An exposed phenylalanine on a strand, a helix that mixes leucines with acidic side chains, and a glycine-containing loop nearby: how does one binder suit greasy, charged and bare backbone surfaces at once? That is the problem posed by this site on a HicB-like antitoxin domain-containing protein from Photorhabdus. The binder is a nanobody, and all structures and binding effects described here are computed, not measured.

Target sequence: MLYPVAIDKDHSSFGVRVPDILGCFSGGDSFTDAIENVREEIEAHIELLIDDNESVPEATSVENHLADPEYIGAIWALVDVDITRFFPK

Starting nanobody: QVQLQESGGGLVQAGGSLRLSCAVSGIRRRLTTAYWYRQAPGKQRELVAIISRRGFTFYADSAKGRFTISRDNTKNTVYLQMDNLKPEDTAVYYCNAIVGLDEYWGQGTQVTVSS

The predicted pose of the binder on its target:
Amino acid sequence: MLYPVAIDKDHSSFGVRVPDILGCFSGGDSFTDAIENVREEIEAHIELLIDDNESVPEATSVENHLADPEYIGAIWALVDVDITRFFPK
Amino acid sequence: QVQLQESGGGLVQAGGSLRLSCAVSGIRRRLTTAYWYRQAPGKQRELVAIISRRGFTFYADSAKGRFTISRDNTKNTVYLQMDNLKPEDTAVYYCNAIVGLDEYWGQGTQVTVSS
């Protein structure tokens, strides 16, 4: 599933927000680290949701967030998370 | 039950400093992400800062270089250090915290910056 993430640079670090997942925030000291860290954070949140018998949040499109004043100036990326591995086969 | 208690607001002269605190009590799970928001009279509430579970931070443009968010996980407390305060920083400041998967809000603390 491709989750849109909003990346904000602050001098020497990057913050990453995930609009579709409440409380999912991460970051890093480089763009690459920030992307890897947010992927791990999304996976951790999904694992908690499944453990609590809750549904995995659907990913929205980036276009849904472009006009939101809260995300002005953010760099957008899509983070691919394989949600199938959290379910028993 | 989970409760958020903000403190540290008040009246300060322009150029001054304040340290806001948000003490989170009644929790059985870790405080994951915490936020500071503010709302000035007649304006929409705006994001000021975010701190992640692992300590990564984000600041709104209005806060960059002047405000610092931090946390003390042993006290389950989130801080906002506000330096070089301006009259435009006058607002009610709200703590917003995620505990496990649940969202909680404080009642807010007033910050008033006089010229």

Residues are numbered sequentially along each chain, not by an antibody scheme. Every substitution is in the binder, and each design is made from, and compared with, the best design so far.

Problem: Suppose I98L were present in CDR3. Would the nanobody become a poorer binder?

Solution: No, it is predicted to be about as good as before. Leucine rests on the target's loop residues L22 and G23 just as isoleucine does, so the branching seems to matter little. I98 stays.

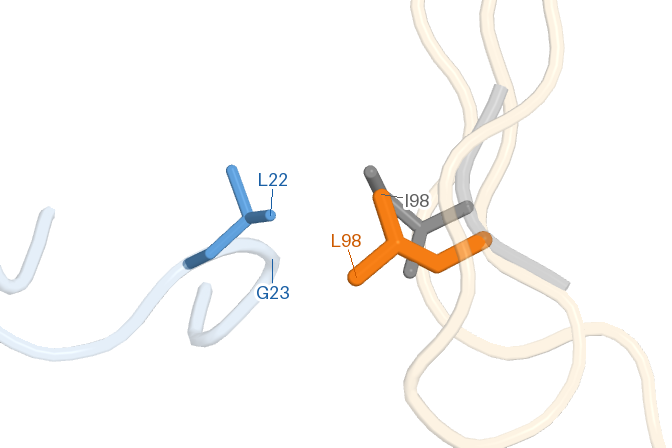
I98L beside target L22 and G23, with the old side chain gray, the new one orange and target residues blue. The close-ups each come from a single predicted structure, whose polar contacts are dashed; the description keeps to bonds found in a majority of the models.

Problem: What would you expect L101K, in CDR3, to do to the strength of binding, if anything?

Solution: Probably nothing. Leucine lies against target L49, whereas lysine lies against target E54, and binder T32 picks up target H45. One contact may simply pay for another. L101 stays.

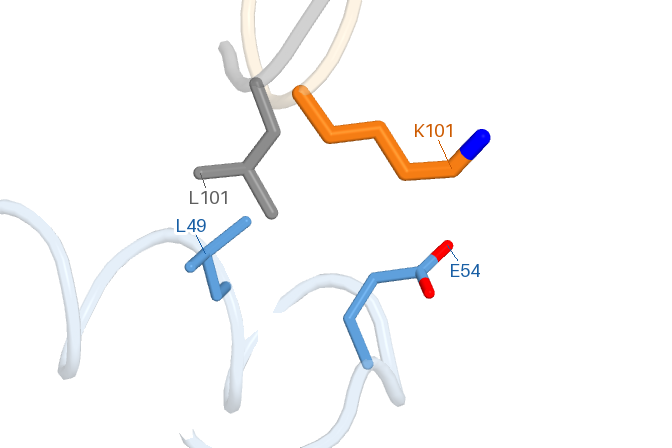
L101K with target L49 and E54, the old binder laid onto the new pose.

Problem: Would you keep the CDR2 variant F58W or drop it?

Solution: Either way; predicted binding hardly shifts. Phenylalanine touches target D8 and F25, and tryptophan keeps only F25. The larger ring brings no evident benefit and is not carried forward.

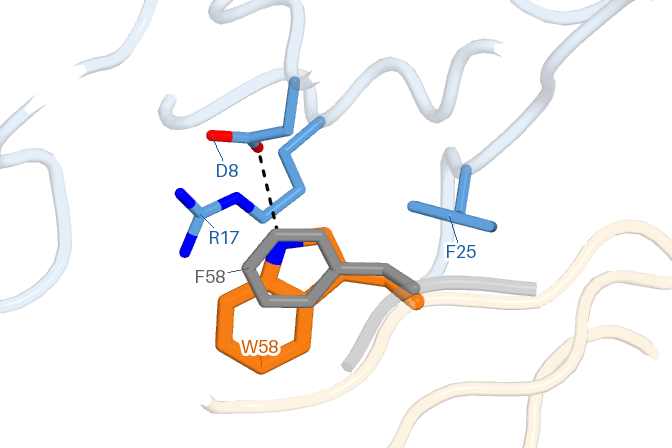
F58W with target D8, R17 and F25.

Problem: Rate R54Q, in CDR2: helps, hurts, or neutral?

Solution: Neutral, by prediction. Arginine donates a hydrogen bond to the backbone of target N37, while glutamine only grazes target S26. That bond appears to be worth little, perhaps because water competes for it. R54 stays.

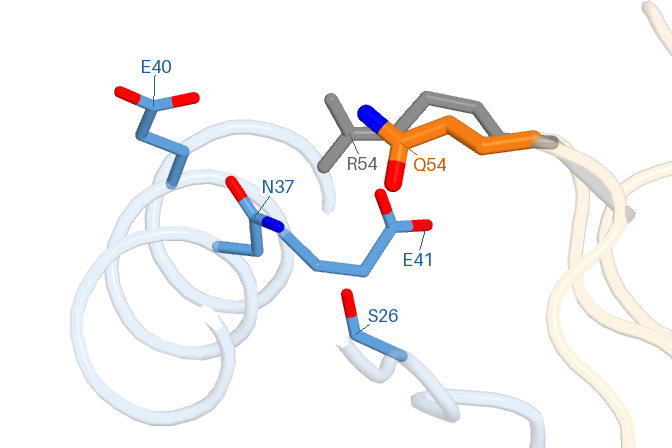
R54Q with target S26, N37, E40 and E41.

Problem: Is F56R, in CDR2, likely to be harmful to binding?

Solution: No, likely neutral. Phenylalanine covers the target strand at S26, G27 and G28. Arginine instead contacts target F25, S26 and N37, hydrogen-bonds to the G27 backbone and forms a salt bridge with E41.

The pose shifts, though. Binder R30 gains a salt bridge to target D51, but binder R29 and R53 lose theirs to target D52 and E41. Gains and losses plausibly cancel, and F56 stays.

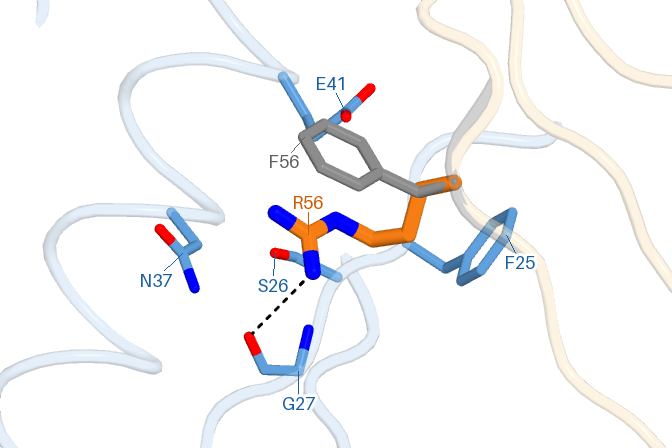
F56R with target F25, S26, G27, N37 and E41, the old binder laid onto the new pose.

Problem: Suppose CDR3 carried L101F. Would binding be poorer?

Solution: No, it is computed to be much the same. The ring extends leucine's contact with target L49 to L48, D52 and E54. Touching more residues need not help, perhaps because a nonpolar ring offers the acidic ones no hydrogen bond. L101 stays.

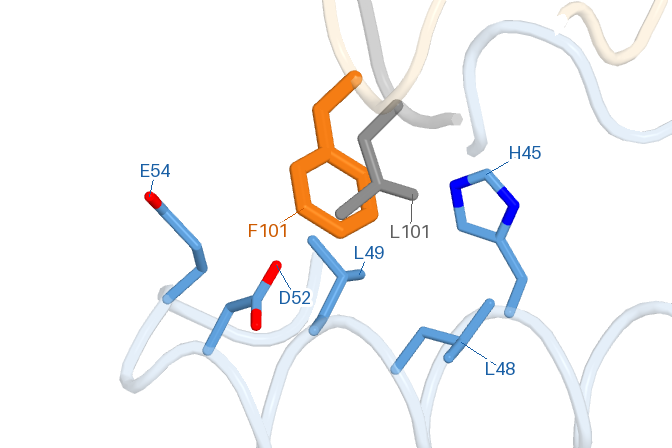
L101F with target H45, L48, L49, D52 and E54.

Problem: What effect on binding, if any, would you expect from I51V in CDR2?

Solution: Probably none. Neither isoleucine nor valine makes lasting contact with the target, so the missing carbon apparently goes unnoticed. I51 stays.

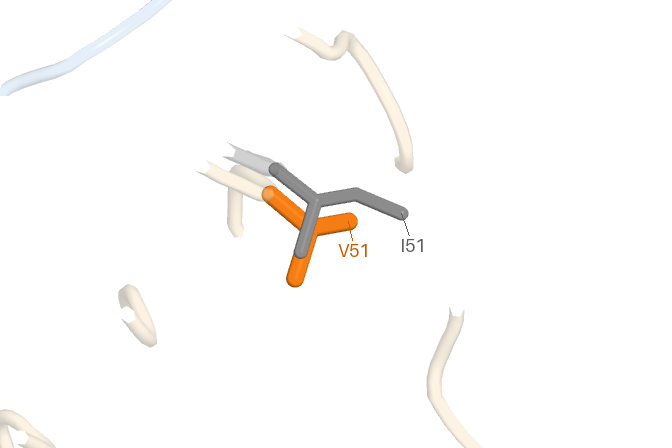
I51V, with no target residue close enough to be drawn.

Problem: Would you keep or drop I50D, in CDR2?

Solution: Drop it; predicted binding suffers. Isoleucine sits against target F25, and with aspartate the complex cannot be placed reliably. A likely reason is that a carboxylate gives up water at a cost that an aromatic ring cannot repay.

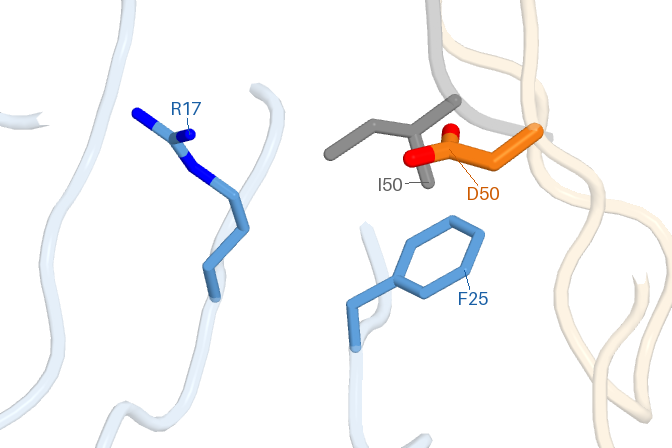
I50D with target R17 and F25.

Problem: Rate S52R, in CDR2: does it help, hurt, or do neither?

Solution: It hurts, and the predicted loss is large. Serine tucks against target F25, while the arginine variant finds no convincing binding arrangement. The space may be too tight for so long a side chain. S52 stays.

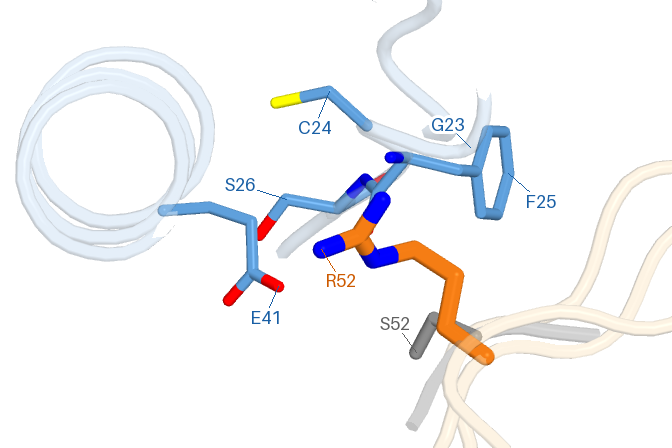
S52R with target G23, C24, F25, S26 and E41, the variant laid onto the earlier design's pose.

Problem: Is R29K, in CDR1, likely to harm binding?

Solution: No, it is likely neutral. Lysine keeps arginine's salt bridge with target D52, suggesting that either positive group serves. R29 stays.

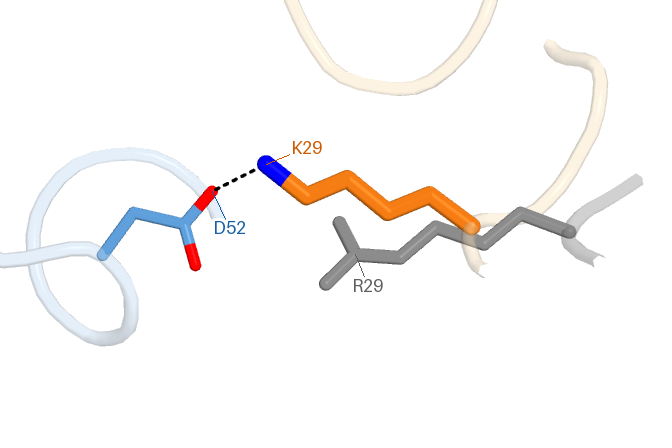
R29K with target D52.

Problem: Suppose CDR2 carried F56Y. Would this be a poorer binder?

Solution: No, a better one is predicted. Tyrosine remains over target G27 and G28 but leaves S26. Elsewhere, binder L101 gains target D52 and binder I98 loses target L22. Glycines leave a flat surface that suits either ring, and the hydroxyl has no identified partner, so the contacts do not explain the gain. This becomes the best design so far.

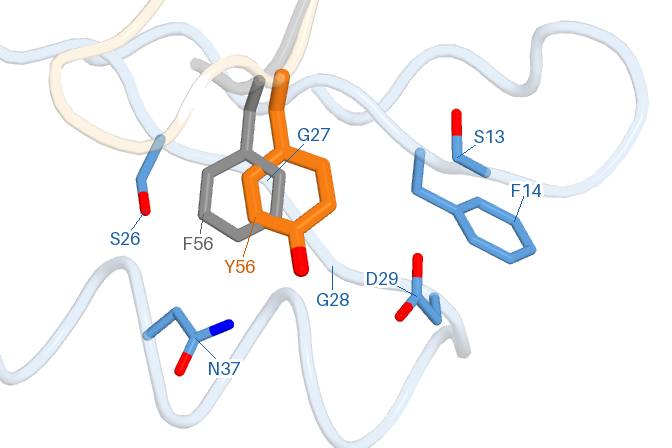
F56Y with target S13, F14, S26, G27, G28, D29 and N37.

Problem: What would you expect I50W, in CDR2, to do to binding?

Solution: Probably weaken it greatly. Isoleucine now fits against target R17 and F25, and tryptophan leaves the model without a trustworthy complex. Taken with I50D, this suggests that the position needs modest size as well as nonpolar character. I50 stays.

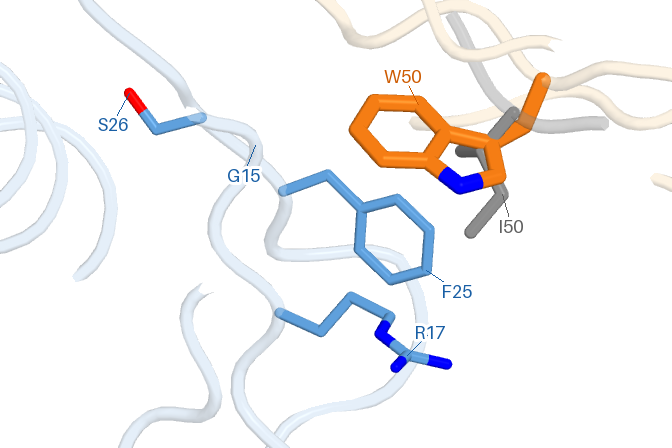
I50W with target G15, R17, F25 and S26.

Problem: Would you keep or drop a variant combining T32R in CDR1 with L101H in CDR3?

Solution: Keep it; predicted binding improves greatly. Threonine only skims target G23, but arginine reaches the helix, forming a salt bridge with target E41 and both lying against and hydrogen-bonding to H45.

At 101, leucine has been touching target H45, L48, L49 and D52. Histidine keeps both leucines, adds E54 and hydrogen-bonds to D52. Binder Y35, S52 and Y56 also gain contacts. Both new side chains combine packing with hydrogen bonding, which plausibly suits this mixed surface, but their shares of the gain cannot be separated. Both enter the best design so far.

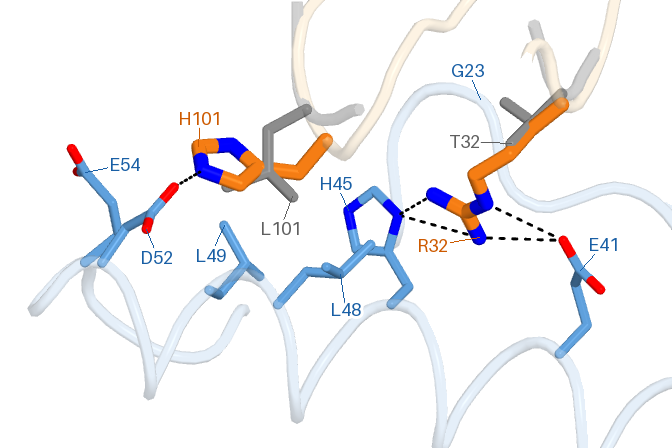
L101H and T32R with target G23, E41, H45, L48, L49, D52 and E54.

Problem: Rate R54L, in CDR2: helpful, harmful, or neutral?

Solution: Helpful, according to the prediction. Arginine at this point has a hydrogen bond to target N37 and a salt bridge with E40. Leucine instead nestles against target E40, E41 and A44, with its backbone hydrogen-bonded to E41. Alanine and the carbon stems of glutamates can make a nonpolar seat, which may be why leucine gains where polar glutamine earlier did not.

The pose also shifts. Binder R29 moves its salt bridge from target D52 to E54, binder R30 engages target L48 and D51, and binder R32 loses its bridge to target E41. The gain may therefore not be wholly local. This is now the best design so far.

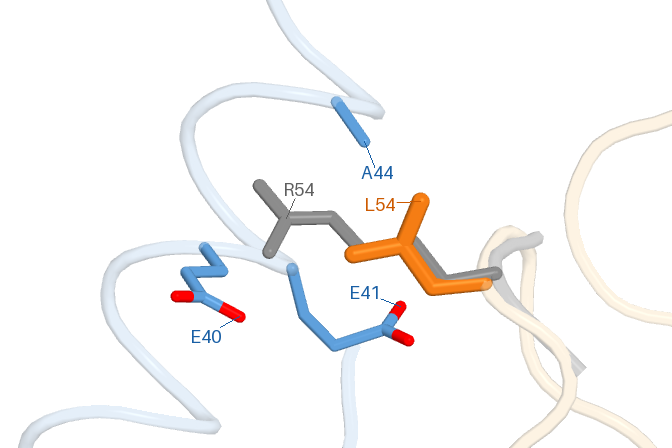
R54L with target E40, E41 and A44, the old binder laid onto the new pose.

Problem: Is F58D, in CDR2, likely to be harmful?

Solution: No, likely neutral for binding. Phenylalanine by now only brushes target F25, and aspartate makes no persistent contact. Since tryptophan was also tolerated, this position seems peripheral. F58 stays.

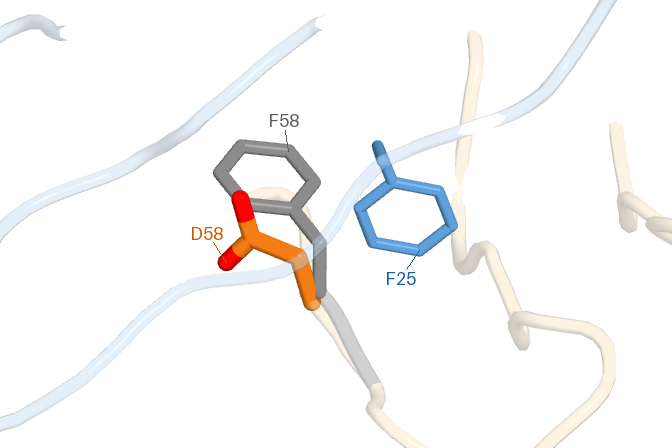
F58D with target F25.

Problem: Suppose R32I in CDR1 and Y56I in CDR2 were both present. Would the nanobody become a poorer binder?

Solution: Yes, a far poorer one is predicted. R32 hydrogen-bonds to target H45 and the L22 backbone while lying along H45, L48 and L49; isoleucine retains only the packing against H45. Y56 covers target F25, S26 and G27, whereas isoleucine touches S26 and E41. Binder R53 also loses target H45. Short, branched side chains probably replace neither arginine's reach nor tyrosine's flat face, though neither substitution can be blamed alone. Both are dropped.

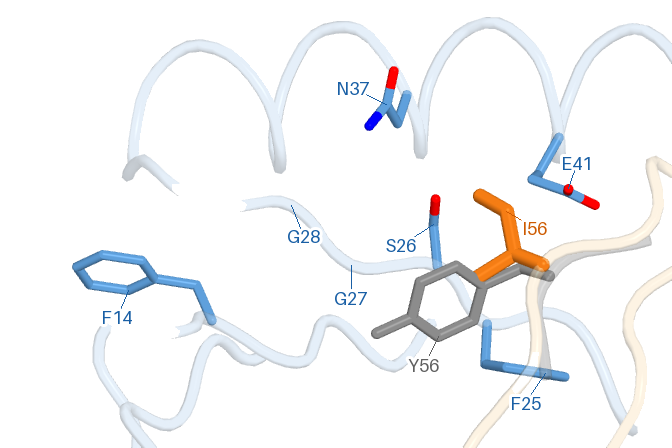
Y56I with target F14, F25, S26, G27, G28, N37 and E41.

Problem: What would you expect S52R, in CDR2, to do to binding in the present background?

Solution: Probably weaken it greatly. Serine touches target F25 and hydrogen-bonds to E41. Arginine contacts both and hydrogen-bonds to target S26 and the F25 backbone, but its neighbors pay: binder L54 loses its backbone bond to target E41, and binder Y56 loses target F25 and S26. Crowding would account for both results with this substitution. S52 stays.

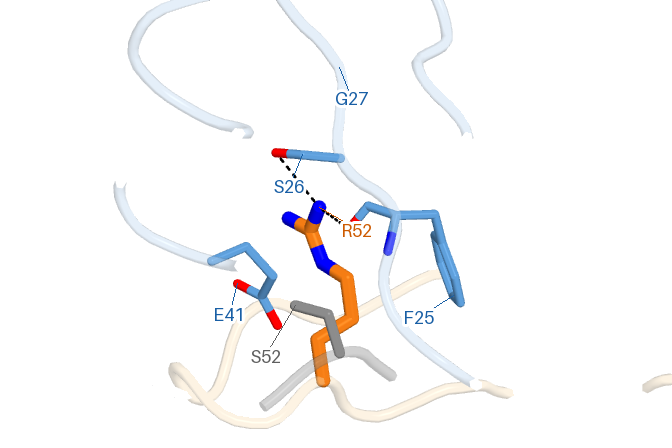
S52R with target F25, S26, G27 and E41.

The best design overall carries T32R, R54L, F56Y and L101H. It is predicted to bind far better than the starting nanobody, with a confidently modelled interface.

Final nanobody: QVQLQESGGGLVQAGGSLRLSCAVSGIRRRLRTAYWYRQAPGKQRELVAIISRLGYTFYADSAKGRFTISRDNTKNTVYLQMDNLKPEDTAVYYCNAIVGHDEYWGQGTQVTVSS

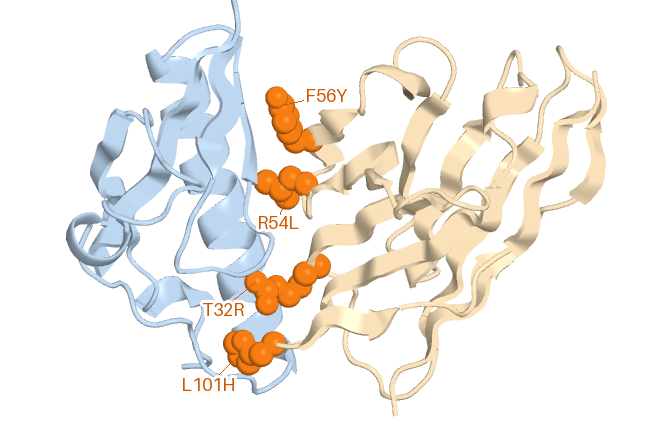
The whole final complex, with the target pale blue, the binder pale orange and side chains that differ from the start as orange spheres.

What, then, does this target want? Around its F25, the predictions favor a medium nonpolar side chain at binder position 50 and a small one at 52, with tyrosine at 56 lying over the strand. Binder T33 hydrogen-bonds to the target's G23 backbone and binder I98 meets target L22, where leucine does about as well.

Along the helix, they favor leucine at binder 54 against target E40, E41 and A44, beside R53, whose backbone also bonds to E41. They favor arginine at 32 and histidine at 101 as a pair: the arginine spans target H45, L48 and L49, while the histidine ends up against target L49, E54 and P57, hydrogen-bonded to S55. Positive side chains at binder 29 and 30 meet target D51, D52 and E54. Binder positions 51 and 58 tolerate the changes tried.

The predictions argue against aspartate or tryptophan at binder 50, arginine at 52, and isoleucines at 32 and 56 together. They also caution against prizing a side chain's new contacts before checking what its neighbors lose.